Researcher: What surface does the nanobody cover on this target, a DUF6292 family protein from Pseudonocardiaceae?

Modeller: A largely hydrophobic patch made of part of a helix, neighbouring strands and two proline-containing loops. The structures and binding effects here are all computed, and none is an experimental measurement.

Researcher: The target sequence is: MDADTFDRGLRAYVTAVARALGVGEESTTVDSTVPASAYLALDGTPPAFPDRELALLWDERHGWAAAVETHSGEDLLVLGYLDPA

The starting nanobody is: QVQLVETGGGLVQAGGSLRLSCAASGNISNALLLGWFRQAPGKQRELVAAIIKVLGTFYADSVKGRFTISRDNTKGSVYLQMNSLKPEDTAVYYCAAYQKDSSGRWQDYWGRGTQVTVSS

Numbering runs sequentially along each chain, with no antibody scheme. Is a candidate changing the binder's Leu55 to Val, Gly56 to Phe and Asp108 to Glu predicted to improve on the start?

Modeller: No, it is a predicted step backward, with no reliable pose. Originally, Leu55 in CDR2 rests on the target's Val17, Trp64 and Leu82, Gly56 grazes the end of the target chain, and Asp108 in CDR3 lies against its Pro46 and Pro47. No single substitution can be blamed. The start remains the working design.

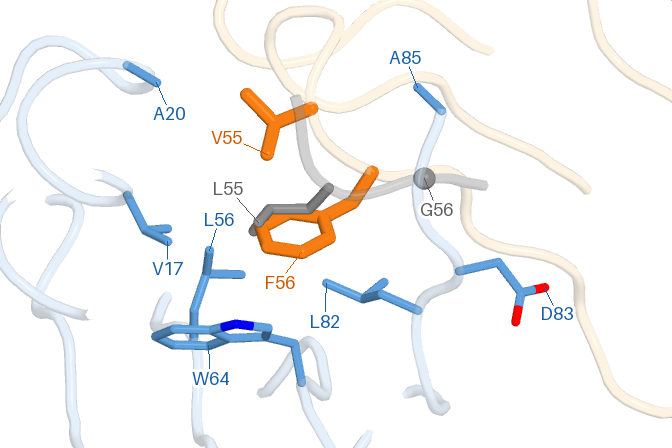
Leu55 to Val and Gly56 to Phe near the target's Val17, Trp64 and Leu82, with old side chains gray, new ones orange and target residues blue. Dashes in these pictures mark polar contacts in a single prediction; a bond that most other predictions lack is treated as absent in the text.

Researcher: Would Gly56 to Phe alone strengthen the grip?

Modeller: No, the predicted grip weakens, and the pose is uncertain. Glycine only brushes the target's Leu82 to Ala85. A ring may not fit there in this arrangement.

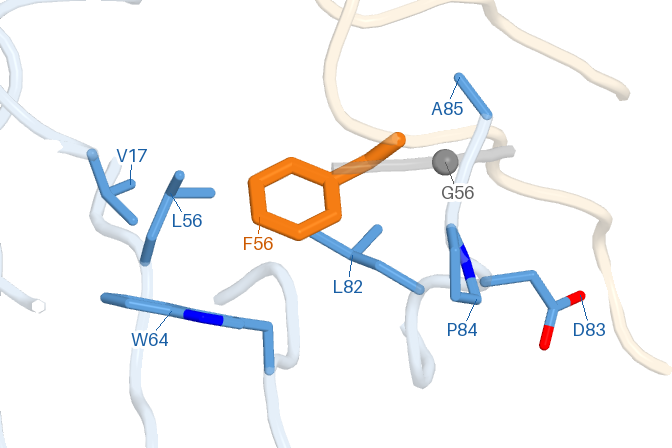
Gly56 to Phe near the target's Trp64 and Leu82.

Researcher: What is the expected effect of Gly56 to Ser, Thr57 to Val and Tyr98 to Phe?

Modeller: They are expected to diminish binding, leaving no dependable pose. The binder's Thr57 pairs backbones with the target's Asp83, while Tyr98 contacts its Leu42 and hydrogen-bonds to its Asp43 backbone. Phenylalanine lacks tyrosine's hydroxyl, which may contribute.

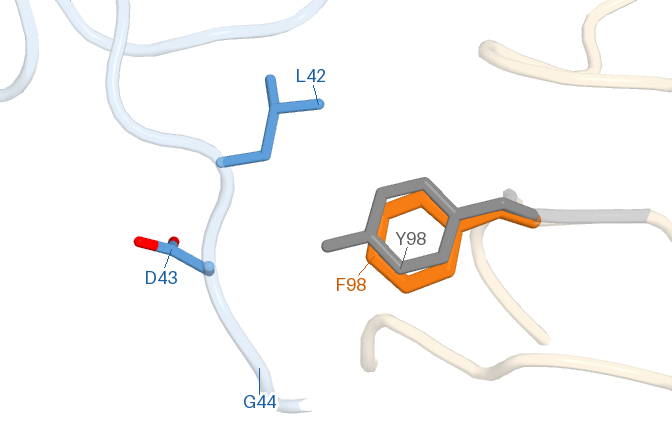
Tyr98 to Phe, laid onto the earlier pose, near the target's Leu42 and Asp43.

Researcher: Leu55 to Val, Phe58 to Lys and Tyr98 to Trp: gain, loss or wash?

Modeller: A predicted loss, with the binder's placement unresolved. Phe58 in CDR2 covers the target's Leu79, Gly80 and Leu82. Lysine plausibly suits that nonpolar surface poorly, though it isn't tested alone.

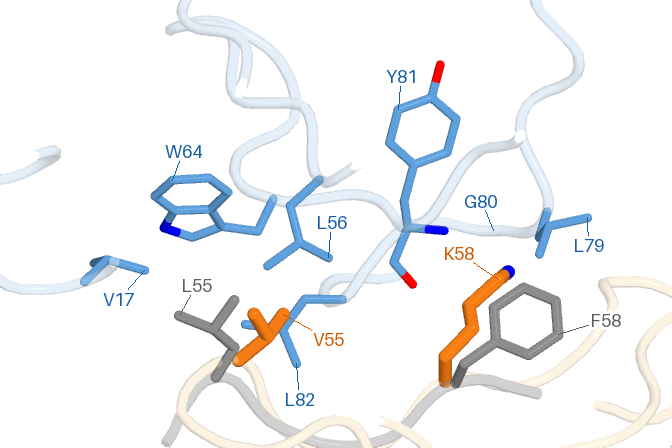
Leu55 to Val and Phe58 to Lys near the target's Val17, Leu79 and Leu82.

Researcher: Would Gly56 to Phe with Asp108 to Glu hurt binding?

Modeller: Yes, it is predicted to hurt, and no convincing pose emerges. Lengthening the acid beside the target's prolines does not rescue the ring on this background.

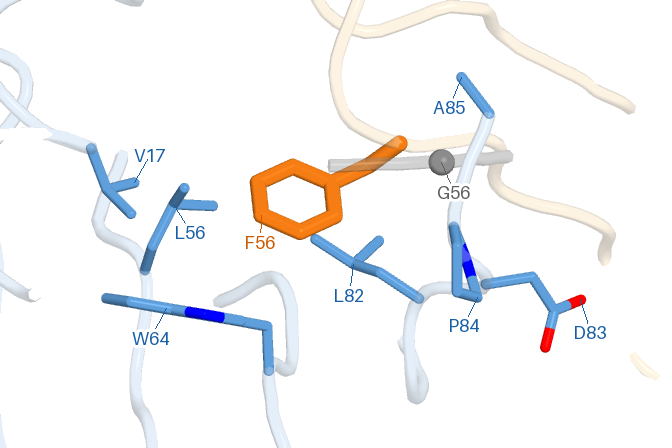
Gly56 to Phe near the target's Leu82 and Asp83.

Researcher: After Val54 to Ile and Lys100 to Arg, does the binder attach better?

Modeller: No, it is modelled to attach about as before. Isoleucine turns a glancing touch into packing on the target's Leu21, and arginine keeps lysine's hydrogen bond to the target's Gly22 backbone. These conservative substitutions are not carried forward.

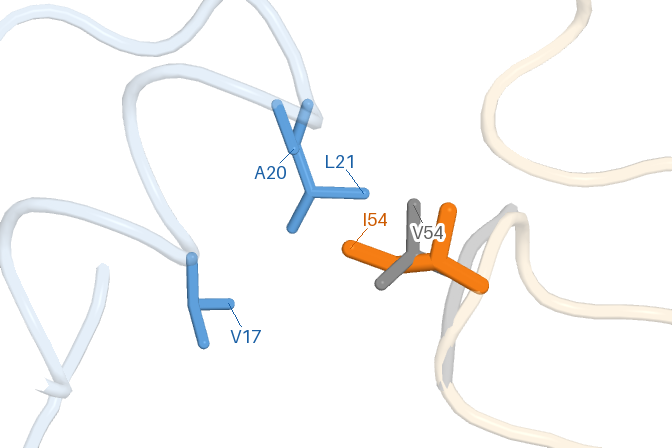
Val54 to Ile near the target's Ala20 and Leu21.

Researcher: Are Phe58 to Ser, Tyr98 to Lys and Asp108 to Asn an improvement?

Modeller: No, the prediction is a step backward, without a trustworthy pose. The rings covering the target's Leu79 and Leu42 both go, so lost hydrophobic packing is a reasonable guess.

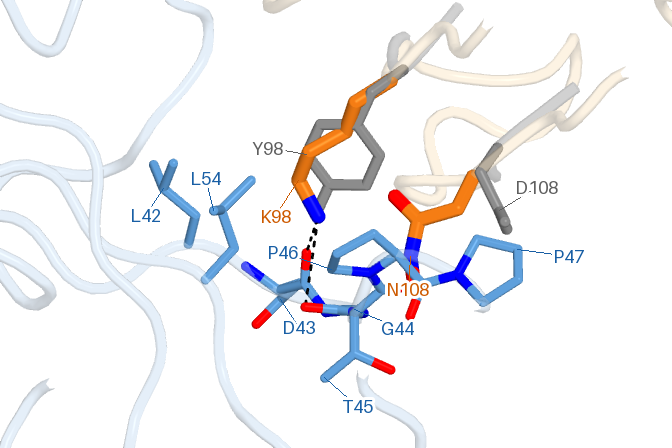
Tyr98 to Lys and Asp108 to Asn near the target's Leu42, Pro46 and Pro47.

Researcher: Would Tyr59 to Arg strengthen the grip?

Modeller: Yes, predicted binding strengthens greatly. Tyr59 in CDR2 hardly reaches the target's Asp83, whereas the long, positive arginine forms a salt bridge with it. As the only substitution it earns the credit, probably through that charge pairing. This becomes the working design.

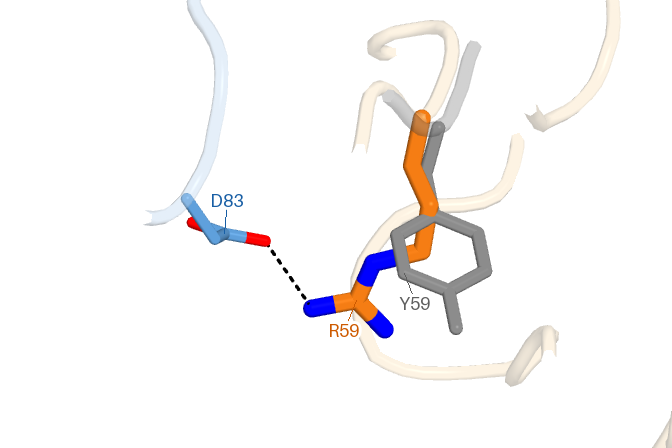
Tyr59 to Arg beside the target's Asp83.

Researcher: On that background, what should I expect from Gly56 to Phe, Tyr98 to Ser and Asp108 to Glu?

Modeller: They are expected to enhance binding, and all three are kept. The pose shifts, and where glycine made little contact, Phe56 nestles among the target's Val17, Leu56, Trp64 and Leu82, a hydrophobic pocket well suited to a ring. Ser98 gives up tyrosine's contacts with the target's Leu42 and Asp43, instead hydrogen-bonding to its Thr45 backbone and touching its Pro46 and Pro47. Glu108 stays on that Pro47 and adds a hydrogen bond to the target's Ala48 backbone.

Phe56 and Glu108 fared worse without Arg59 and Ser98, so one or both of those apparently enable the new fit.

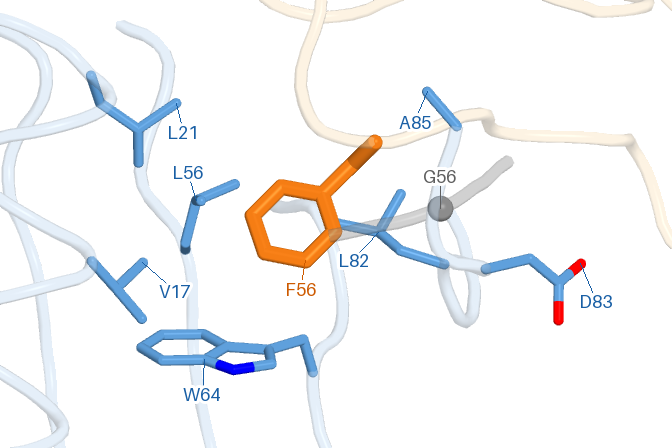
Gly56 to Phe among the target's Val17, Leu56, Trp64 and Leu82.

Researcher: Phe58 to Tyr with Gln107 to Tyr: gain, loss or wash?

Modeller: A large predicted loss. Tyr58 covers the same target residues as phenylalanine, and the binder's position 107 has no lasting contact either way. In CDR1, Leu32 loses the target's Gly44 and Leu54, and Leu33 loses its Pro47, although other contacts form. The local contacts don't explain so large a drop.

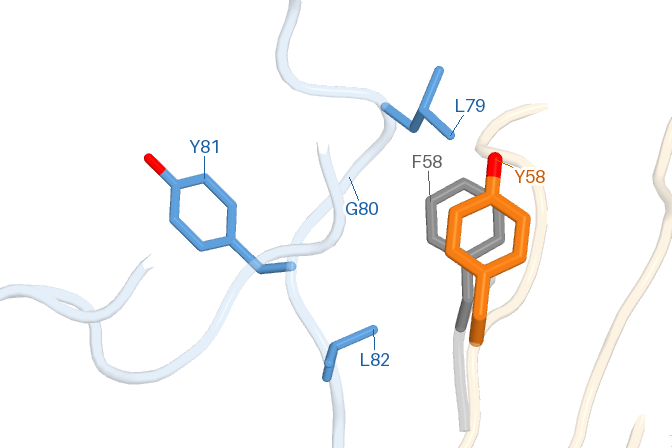
Phe58 to Tyr beside the target's Leu79, Gly80 and Leu82.

Researcher: Would Phe58 to Tyr, Gln99 to Met and Gln107 to Tyr together hurt?

Modeller: Yes, they are predicted to hurt, though less than the pair alone. Tyr58 adds a hydrogen bond to the target's Leu79 backbone, but the binder's Leu32 loses the target's Leu42, Gly44 and Leu54. Met99 makes no stable contact, so any help from it is presumably indirect.

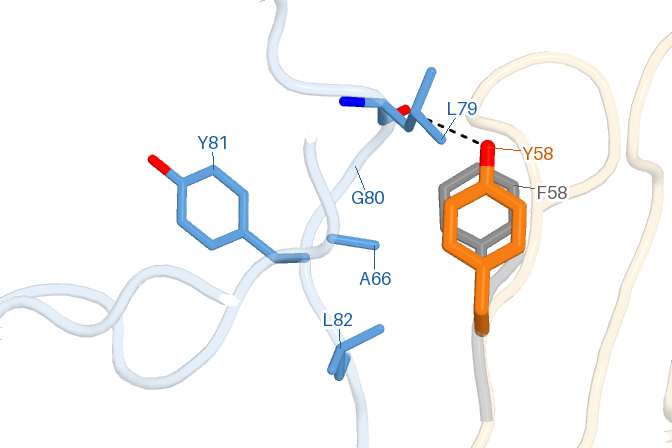
Phe58 to Tyr near the target's Leu79 and Tyr81.

Researcher: Does the binder attach better after Ser98 to Leu?

Modeller: No, it is predicted to attach less well. Leucine touches the target's Ala48 but gives up the bond to its Thr45 and the contacts with both prolines. The binder's Leu32 and Leu33 also lose packing. A small polar side chain seems to fit this loop better.

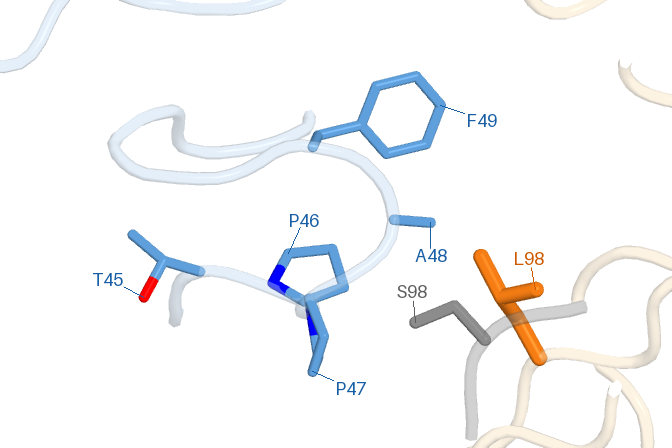
Ser98 to Leu along the target's Thr45 to Phe49.

Researcher: Do Leu55 to Ile, Ala96 to Asp and Glu108 to Phe improve on the working design?

Modeller: No, they are a big predicted step backward, and the pose is unresolved. In the working design, Leu55 leans on the target's Leu21, while Ala96 and Glu108 meet its Pro47. A charge against that proline could be costly, as could losing glutamate's hydrogen bond.

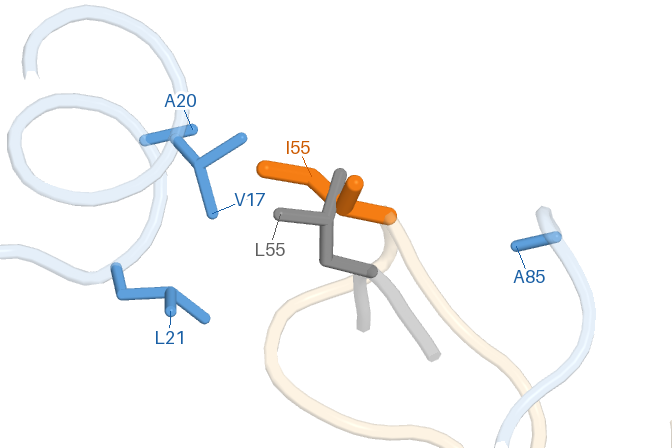
Leu55 to Ile near the target's Ala20 and Leu21.

Researcher: Would Leu55 to Val with Gln99 to Met strengthen the grip?

Modeller: Yes, the modelled grip strengthens, and both join the working design. Valine keeps leucine's contact with the target's Leu21 and backbone bond with its Ala85, and adds packing on its Ala20. With Phe56 in the pocket, a shorter neighbour may sit more comfortably against the helix. Position 99 stays off the target, but may share the credit.

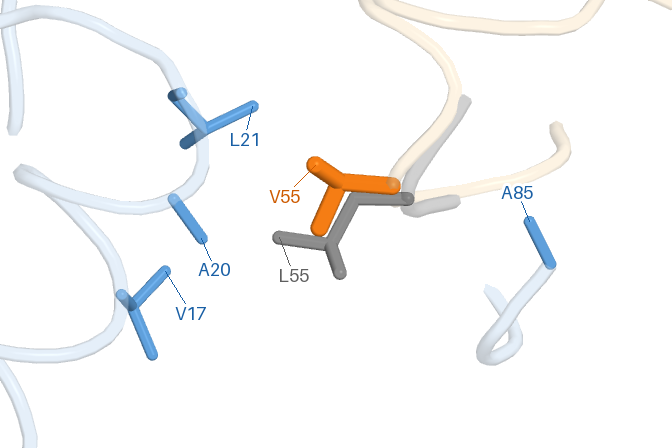
Leu55 to Val beside the target's Ala20, Leu21 and Ala85.

Researcher: What is the expected effect of Val55 to Leu, Phe56 to Gly and Phe58 to Leu?

Modeller: Binding is expected to diminish sharply. Glycine vacates the pocket, and Leu55 moves onto the target's Val17, Leu56, Trp64 and Leu82, without valine's backbone bond to Ala85. Leu58 keeps phenylalanine's partners. I infer that leucine is a poorer pocket filler, though the effects can't be separated.

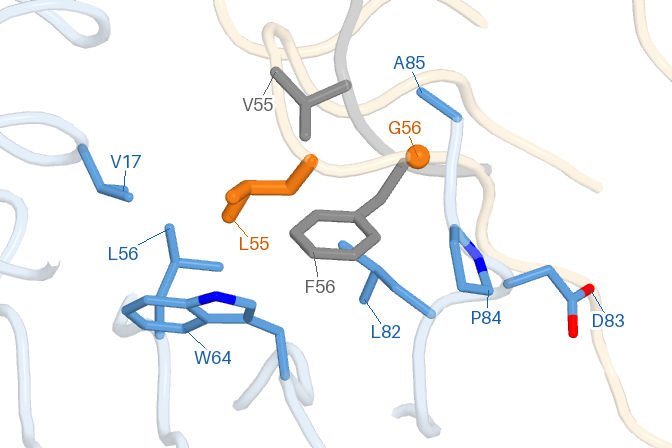
Val55 to Leu and Phe56 to Gly, with the old binder laid onto the new pose, near the target's Val17, Trp64 and Leu82.

Researcher: Val55 to Leu, Thr57 to Tyr and Ala96 to Tyr: gain, loss or wash?

Modeller: A heavy predicted loss, with no credible pose. Thr57 lies against the target's Asp83 and Ala85, and Ala96 against its Pro47. Bulky rings may crowd those close contacts.

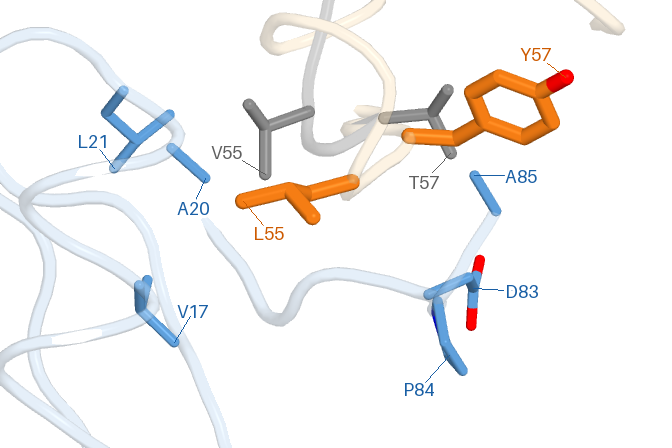
Val55 to Leu and Thr57 to Tyr near the target's Leu21, Asp83 and Ala85.

Researcher: Would Phe56 to Lys hurt?

Modeller: Yes, it is predicted to hurt badly, and the binder finds no clear placement. The ring contacts the target's Val17, Leu21, Leu56, Trp64 and Leu82. Lysine would remove that packing and likely bury an unpaired charge.

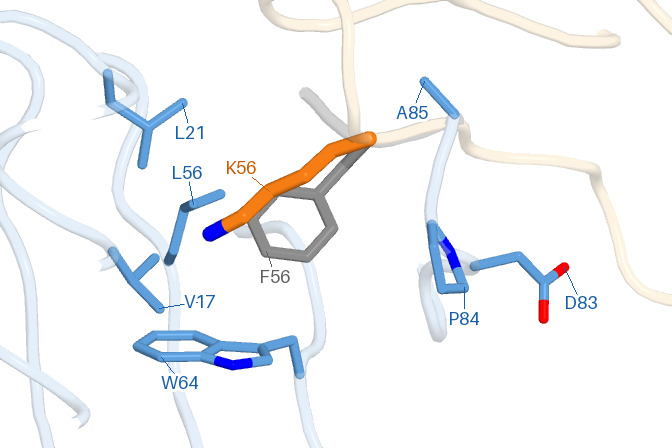
Phe56 to Lys, laid onto the earlier pose, near the target's Val17, Leu56 and Trp64.

Researcher: After Leu33 to Arg, Lys53 to Trp and Phe58 to Leu, does it attach better?

Modeller: No, it is modelled to attach far less well, with no reliable pose. Leu33 rests on the target's Pro47, Lys53 touches its Leu21 and bonds to that backbone, and Phe58 covers its strand. Disturbing all three leaves the cause open.

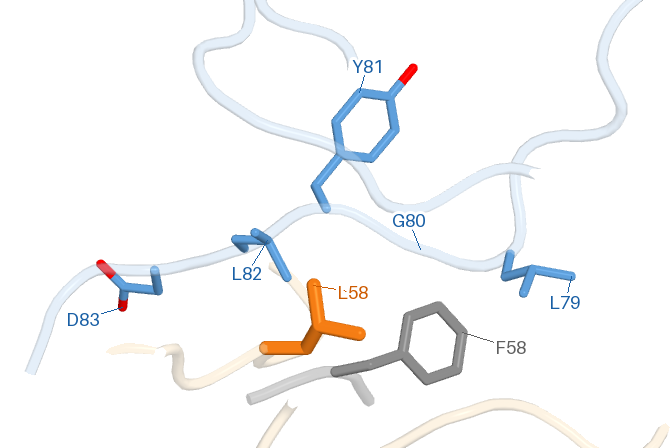
Phe58 to Leu near the target's Leu79, Gly80 and Leu82.

Researcher: Which design comes out best?

Modeller: The one carrying Val55, Phe56, Arg59, Ser98, Met99 and Glu108. It has a confident modelled interface and is predicted to bind far better than the start.

Its sequence is: QVQLVETGGGLVQAGGSLRLSCAASGNISNALLLGWFRQAPGKQRELVAAIIKVVFTFRADSVKGRFTISRDNTKGSVYLQMNSLKPEDTAVYYCAASMKDSSGRWQEYWGRGTQVTVSS

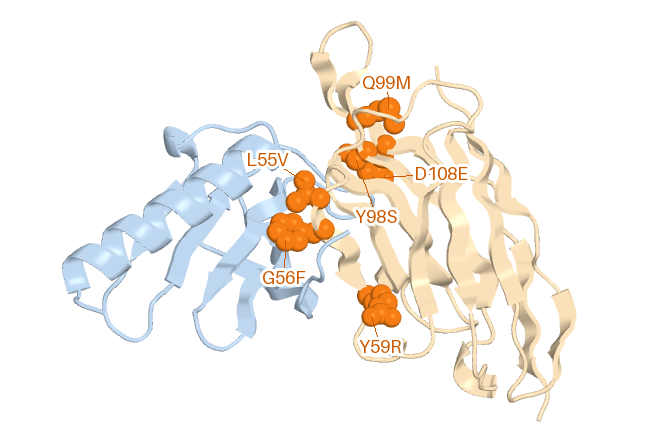
The whole final complex, target pale blue and binder pale orange, with side chains that differ from the start as orange spheres.

Researcher: So what does this target want from a binder?

Modeller: The predictions favor a CDR2 with arginine at 59 pairing with the target's Asp83, and phenylalanine at 56 filling the pocket around its Trp64, a ring that pays off only in combination. Alongside, they favor compact valine at 55 against the helix, retained backbone bonds from 55 and 57, and phenylalanine at 58 on the strand.

Along the target's Thr45 to Ala48 loop, they favor small polar serine at 98 and glutamate at 108 bonding to the backbone, with the binder's Leu32, Leu33, Ala96 and Trp110 supplying nonpolar packing. They disfavor lysine at 56 and leucine at 98. Less certainly, since those substitutions come only in groups, they argue against replacing Phe58, adding bulk at 57, or putting bulk or charge at 96.